The target is a bacterial toluene-4-monooxygenase system B family protein.

Target sequence: MIDLAGAILVPSRRVRRRRGALAPSPSSFIEEPTMALFPVISNFQEDFVLLLLPVDTENTMDEVAAAAAHHSVGTRVAPRPDKVVRVRRQGASDFFPRDQRLAETGVRPMETLEFIFCDA

Starting minibinder: DIYEKLFKYLELPLLKLAFSEEEIEKIDKEGEKEYKKEEDKIKSKEDLKEFMRKELKKYGLKFLEKINQ

Backbone model:
């Protein structure tokens, strides 16, 4: 069964749980990991292309940044191991908190996100 | 040749999750047609990225439509 909320849910063999939160409260039920595929457009610093990437609504913004770096760094973008990649909306000055989950950011499907090398 | 460079690097990892290689080739060919209509207006890196942004949004919408069937 496919969830039609605009994301592909990939349930584990565990029982599916209520949708009160992305990590449902422990009560009498086993929490099921839910993978909700989410499309974003990556505008990675120093990359000359944009990429349409699958990420997961449960990702933290650090995990989103790692996914974007995987597709850009080492091929078109030189690695910078002393820097941290941070995420912000296209044209924004402020970055999302690194531990914020994508589902909680208000980012829309196919929204363009900037990925910037920052000092740690 | 800017067009060949652009489309060689698109990769399209989202589309590979729901579309066959043949369907992706067709989508890529449609993108080529759109590029040729607009190429006179694409004069900067920023113009090229804006063109790519618009095309990638179309591809994302096709993906969402596909998985909601």
């Amino acid at each position: 069964m496919i969830d039609l909320a605009g994301a592909i849910l990939v349930p584990s063999r565990r029982v599916r749980r209520r949708r009160g939160a992305l990590a449902p409260s422990p009560s009498s039920f086993i929490e099921e990991p839910t993978m909700a595929l989410f499309p974003v457009i990556s505008n990675f610093q120093e990359d000359f292309v944009l990429l349409l990437l699958p990420v997961d609504t449960e990702n933290t913004m650090d995990e989103v940044a790692a996914a974007a770096a995987h597709h850009s760094v080492g091929t078109r973008v030189a690695p910078r191991p002393d820097k941290v990649v941070r995420v912000r909306r296209q044209g924004a000055s402020d970055f999302f908190p690194r531990d914020q989950r994508l589902a909680e950011t208000g980012v829309r499907p196919m929204e363009t996100l900037e990925f910037i090398f920052c000092d740690a | 040749d800017i067009y060949e460079k652009l489309f060689k690097y698109l990769e399209l990892p989202l589309l590979k999750l729901a579309f066959s290689e043949e369907e992706i080739e067709k989508i890529d060919k449609e993108g080529e047609k759109e590029y040729k209509k607009e190429e006179d207006k694409i004069k900067s890196k920023e113009d090229l990225k804006e063109f790519m942004r618009k095309e990638l949004k179309k591809y994302g919408l096709k993906f969402l439509e596909k998985i909601n069937q």

Nothing was measured in a lab: the structures are computer predictions, and each effect was judged from the predicted interface.

## Variant 1: L10T, L14A and K54R

Together, L10T, L14A and K54R underperformed the starting design by a wide margin in silico. In the binder's first helix, L14 had rested against target P39, L52 and P54, while L10 only grazed target L50 and L51. K54, in the third helix, had no lasting contact. The variant could not be placed reliably on the target. Shortening L14 may have removed useful hydrophobic contact, but the three effects could not be separated.

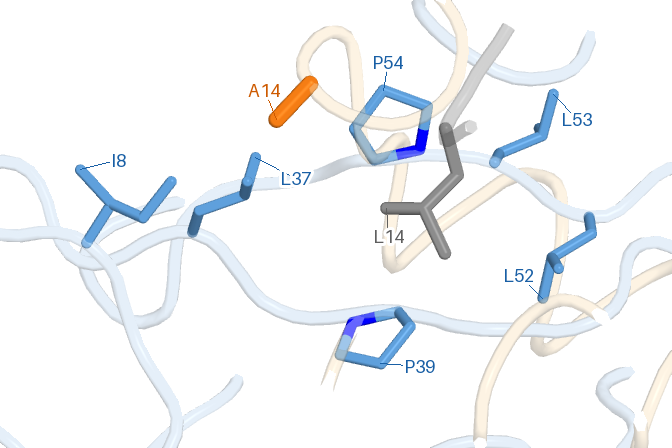
L14A on the earlier pose near target P39, L52 and P54, with the old side chain gray, the new one orange and target residues blue. Only one of the repeated predictions is pictured each time, with dashes for its possible hydrogen bonds; a bond that most other predictions lack is treated as absent in the text.

## Variant 2: D1S and Y9E

Pairing D1S with Y9E was expected to hurt badly, and the model found no convincing way to dock the result. Binder D1, at the chain's tip, had made no regular contact, whereas Y9 lay against target F48, V49 and R76. Glutamate can pair with arginine, but it offers little to the two hydrophobic residues, which may have mattered in this pose.

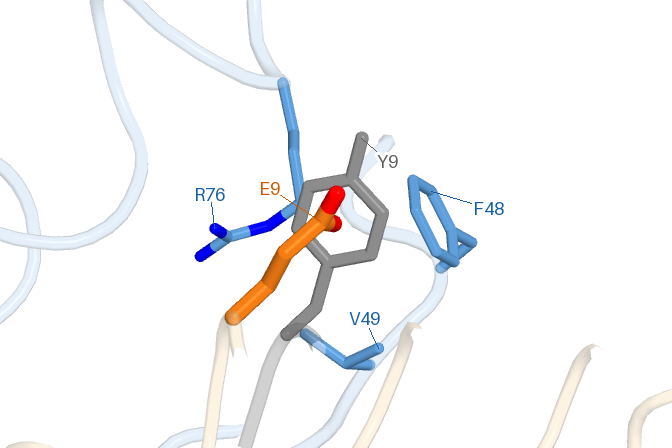
Y9E laid onto the earlier pose, beside target F48, V49 and R76.

## Variant 3: L10I, E11I and L14R

The combination of L10I, E11I and L14R underperformed in silico, leaving the pose uncertain. Binder E11 had formed a hydrogen bond with target H71 and a salt bridge with target R76, neither of which an isoleucine side chain can make. L14R put a long, charged group where leucine had met a nonpolar patch. Either could have contributed, as could the milder reshaping at position 10.

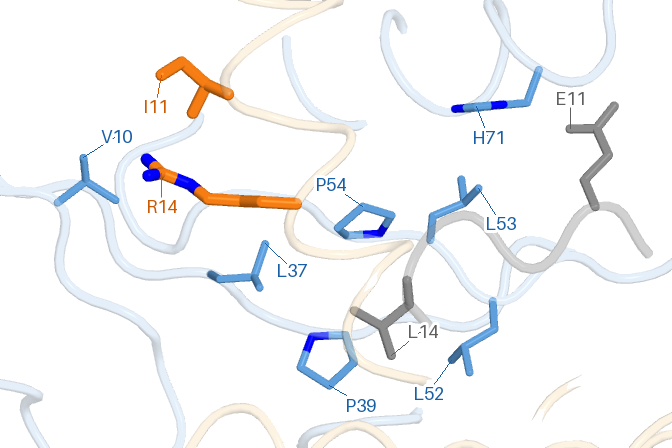
L14R and E11I on the earlier pose, with target residues including L52, P54 and H71.

## Variant 4: L10T and E11L

With L10T and E11L, the binder fell far behind the starting design in silico. Threonine replaced a leucine that hardly reached the target, and leucine replaced the glutamate that had bonded to target H71 and R76. No dependable pose emerged. One reading is that the polar contacts were given up without compensation while the rest of the helix stayed the same.

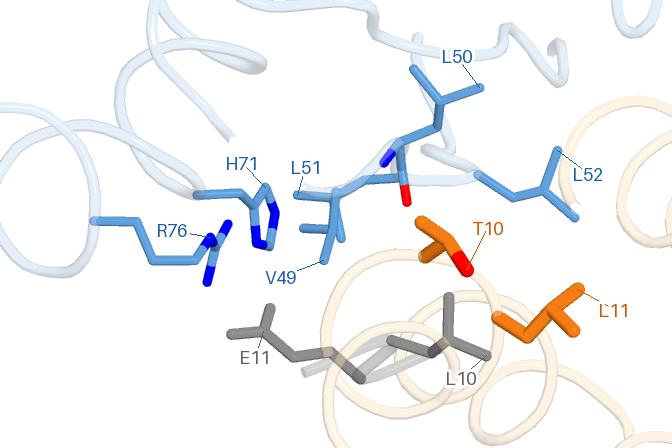
L10T and E11L on the earlier pose, near target V49, L50, L51, L52, H71 and R76.

## Variant 5: E11N, P13V and K57R

E11N, P13V and K57R were expected to hurt as a set, and the binder's placement became unclear. Asparagine lacks the charge E11 had used to pair with target R76. Valine removed the binder's proline ring, which had sat against target P54 and H71. Binder K57 had only brushed target I41 and M110, so the first two changes seemed the likelier causes.

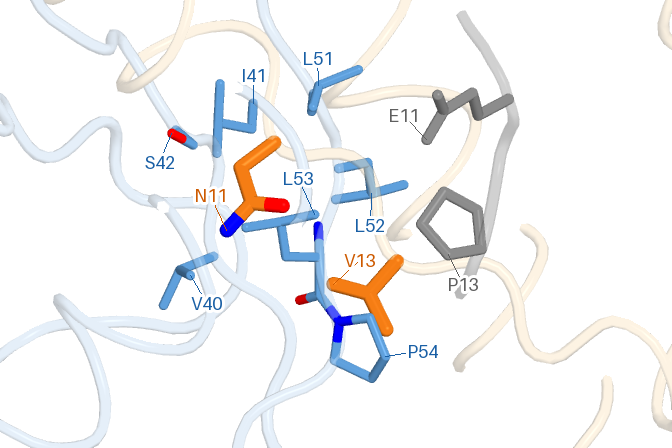
P13V and E11N on the earlier pose, with target residues including L51, L52 and P54.

## Variant 6: M52F

On its own, M52F underperformed severely in silico. Binder M52, in the third helix, had leaned on target V49, and with phenylalanine there the model gave no trustworthy complex. Both side chains are hydrophobic, so shape is a plausible explanation: methionine can bend into a space that a rigid ring may not fit.

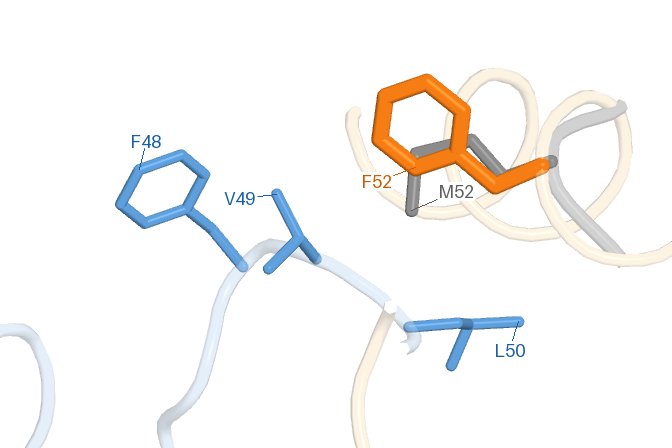
M52F on the earlier pose, next to target F48, V49 and L50.

## Variant 7: L14A

The single change L14A was expected to hurt a great deal. Binder L14 had spanned target P39, L52 and P54, and trimming it to a methyl group left no well-defined pose. With its neighbors unchanged, the helix apparently depended on leucine's reach to cover this patch.

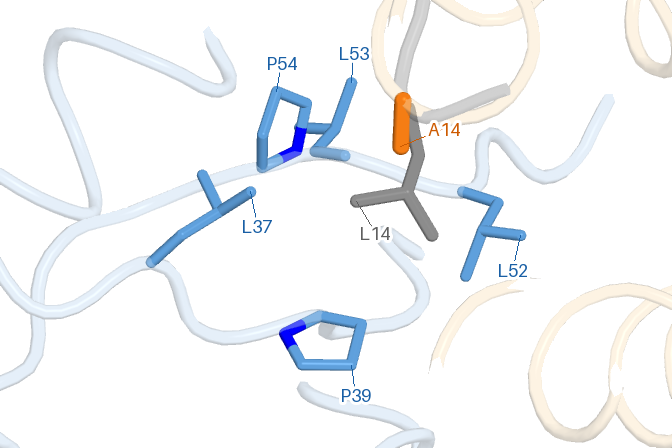
L14A on the earlier pose, facing target L37, P39, L52, L53 and P54.

## Variant 8: K5R and K54R

Two lysine-to-arginine changes, K5R and K54R, outperformed the starting design in silico, and this variant became the current lead. Both kept their positive charge, and neither binder position touched the target consistently before or after. The contacts therefore did not explain the gain.

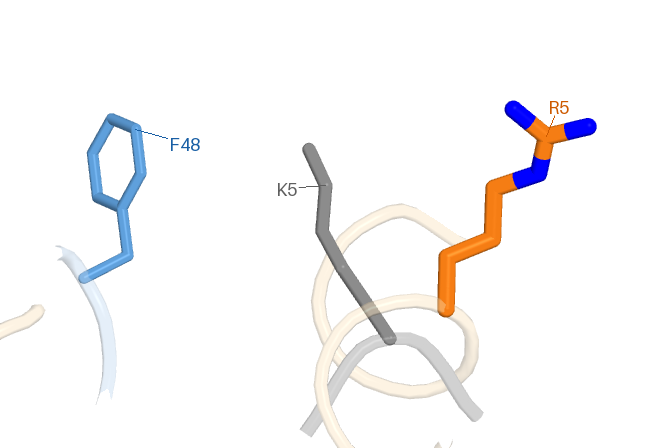
K5R shown with target F48.

## Variant 9: L14A with R5 and R54

Made on the current lead, L14A underperformed heavily in silico. Here binder L14 had contacted target L53 as well as P39, L52 and P54, and the alanine version again could not be docked with confidence. The two arginines evidently did not make up for the shorter side chain.

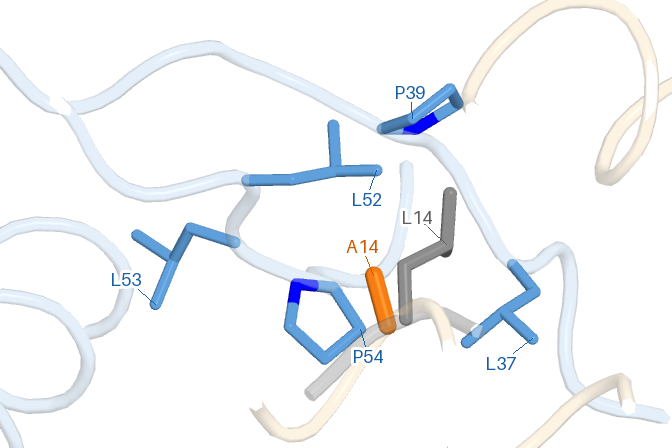
L14A beside target L37, P39, L52, L53 and P54.

## Variant 10: L14A and L56V

Combining L14A with L56V was expected to hurt greatly, and the pose was left unresolved. Binder L56, in the third helix, had covered target I41, L50, L51 and L52, so this variant shrank two side chains that both met target L52. Since L14A alone had already caused a large drop, the result said little about valine.

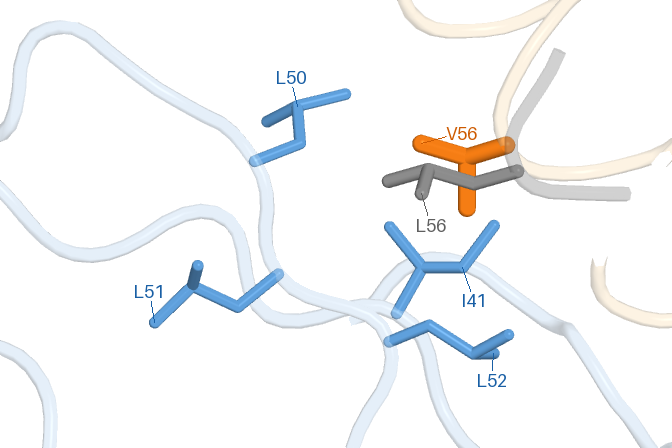
L56V on the earlier pose, near target I41, L50, L51 and L52.

## Variant 11: L10T, E11L and L14A

The trio of L10T, E11L and L14A far outperformed the current lead in silico, and all three were carried forward. The binder shifted on the target. Where L10 had just grazed target L50, T10 nestled against target V49 and L51 and formed a backbone-to-backbone hydrogen bond with target L52. E11 had made only glancing contact with target L51 in the preceding lead, whereas L11 lay against target L52. A14 still met target L52 and P54, though no longer P39 or L53.

Elsewhere, binder F63 and L64 picked up target P39, and K57 reached target M110. Binder L6 lost target V49, M52 lost target L50, and R53 lost its hydrogen bond to target T112.

L14A alone had fared very poorly, as had L10T with E11L on the starting design, so the changes seemed to depend on one another. Smaller side chains at 10 and 14 may have let the binder's backbone approach the target strand, with L11 supplying hydrophobic contact in the new position.

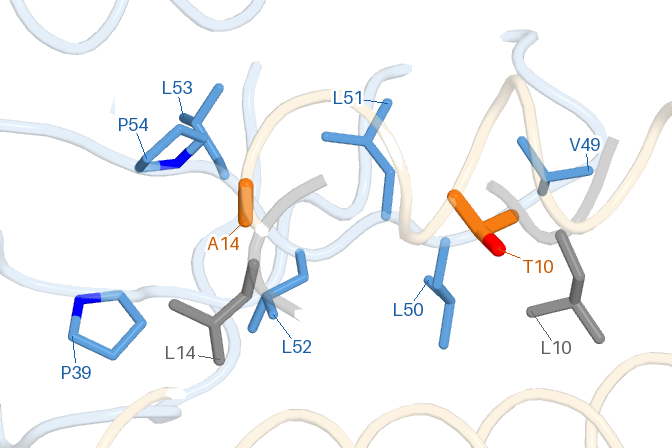
L14A and L10T with target P39 and the stretch from V49 to P54.

## Variant 12: A14I and I67L

A14I together with I67L underperformed sharply in silico, with no reliable placement. Binder A14 had fitted against target L52 and P54, and a branched isoleucine may have been too bulky for the shifted pose. However, I67L also reshaped a third-helix side chain that touched target L37, so the cause remained open.

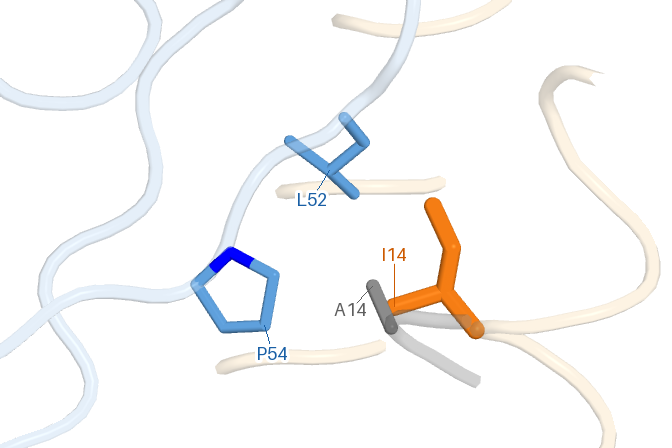
A14I next to target L52 and P54.

## Variant 13: Y9F

Y9F performed about the same as the current lead in silico and was not kept. Binder Y9 had rested on target R76. Phenylalanine preserved that contact and added target T75, while binder K57 lost touch with target M110. The tyrosine hydroxyl appeared to contribute little.

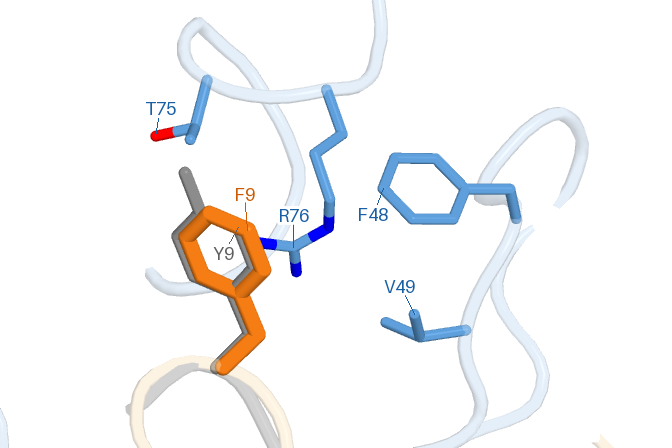
Y9F among target F48, V49, T75 and R76.

## Variant 14: Y9E and L11P

Y9E and L11P were jointly expected to hurt substantially. The binder took up a different pose in which neither position held a steady contact, giving up Y9's contact with target R76 and L11's with target L52. Proline lacks a backbone NH and could have distorted the chain beside T10's hydrogen bond, although this pair did not isolate its effect.

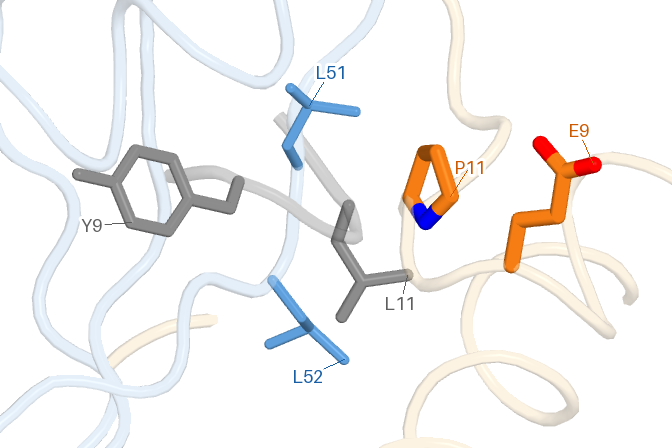
Y9E and L11P near target L51 and L52, with the old binder laid onto the new pose.

## Variant 15: K16G and L17E

In silico, K16G with L17E underperformed the current lead by a long way. Binder position 16 stayed clear of the target, but glycine tends to loosen a helix. E17 still met target L37 and P54, now bringing a charge to a nonpolar surface that had suited leucine. Binder P13 gained target L51 and L53 and M52 gained target L50, while Y9 lost target R76 and T10 lost target V49 and L51. Either change could have unsettled the first helix.

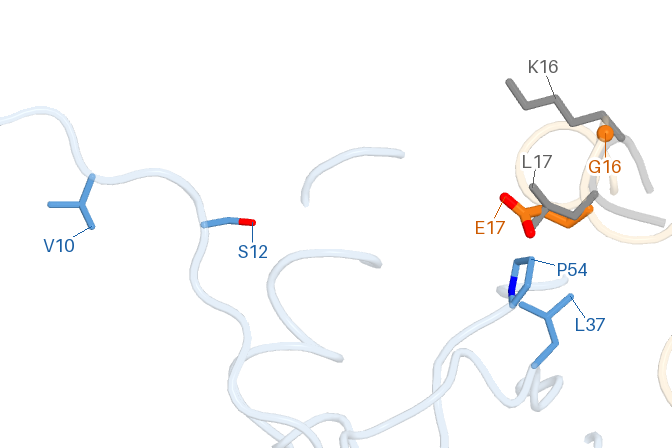
L17E and K16G with target V10, S12, L37 and P54.

## Variant 16: L56V

By itself, L56V was expected to help, and it joined the current lead. Binder L56 had touched target I41, L50, L51 and L52, whereas valine kept only I41 and L52. Binder K57 also lost target M110. Those losses did not explain the gain, though a smaller hydrophobic side chain may have fitted the shifted pose more comfortably.

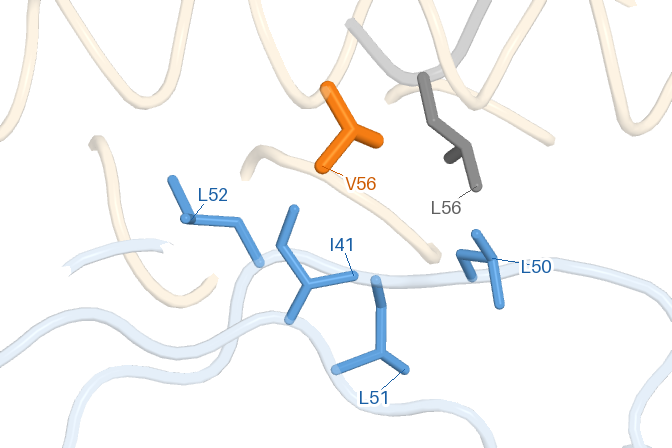
L56V facing target I41, L50, L51 and L52.

## Variant 17: Y9E and I27M

Y9E paired with I27M outperformed the current lead in silico, and both were kept. Binder Y9 had simply rested against target R76, while E9 formed a salt bridge with it. Position 27, in the binder's second helix, stayed off the target throughout. The charge pair is the more visible explanation, but I27M may have contributed. Glutamate may have suited this setting because Y9 no longer covered target F48 and V49, as it had in variant 2, and L11 was intact, unlike in variant 14.

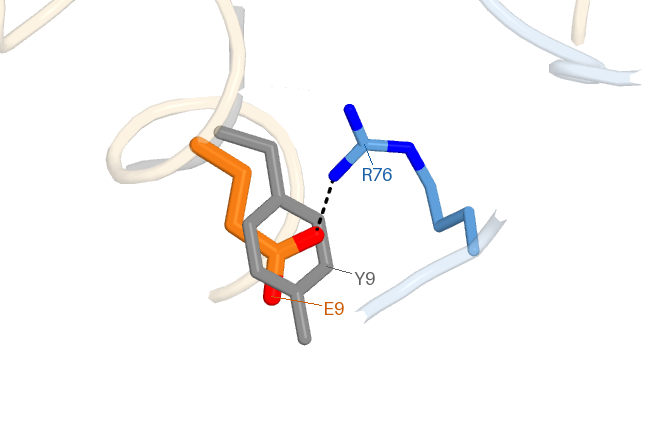
Y9E beside target R76, with the old binder laid onto the new pose.

## What the target asks of a binder

Variant 17 was the best design overall and far outperformed the start in silico, with a confidently predicted interface. It carried K5R, Y9E, L10T, E11L, L14A, I27M, K54R and L56V.

Final sequence: DIYERLFKETLLPALKLAFSEEEIEKMDKEGEKEYKKEEDKIKSKEDLKEFMRREVKKYGLKFLEKINQ

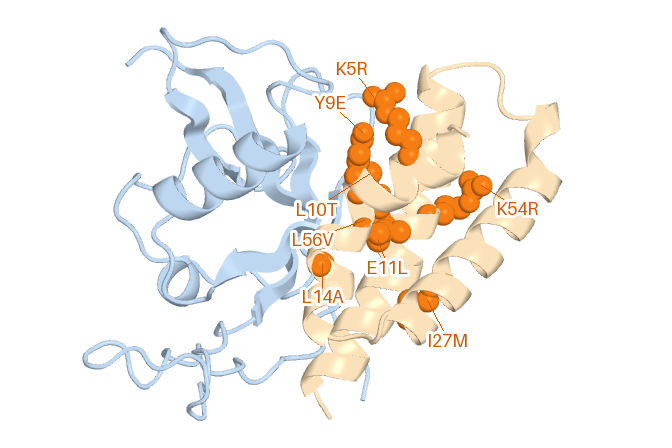
The final complex, with the target pale blue, the binder pale orange and side chains that differ from the start as orange spheres.

The predictions favored a largely hydrophobic interface centered on target L52 and its neighbors. On the binder's first helix, that meant threonine at 10, with its backbone bonded to target L52, leucine at 11 and alanine at 14, adopted as a set. Binder P13 met target H71, and nonpolar L17 covered target L37 and P54. At the edge, position 9 accepted either aromatic ring tried, and the best design placed a glutamate there against target R76.

On the third helix, the models favored flexible methionine at 52 against target V49 and compact valine at 56 against target L52. Binder K49 and R53 lay on target F48 and L50, while hydrophobic L61, F63, L64 and I67 together covered target L37, P39, L52, P109 and M110.

The predictions argued against phenylalanine at binder position 52 and against shortening L14 without also changing 10 and 11. Less certainly, since each came with other changes, they disfavored proline at 11, glycine at 16, charge at 14 or 17, and renewed bulk at 14 once the pose had shifted.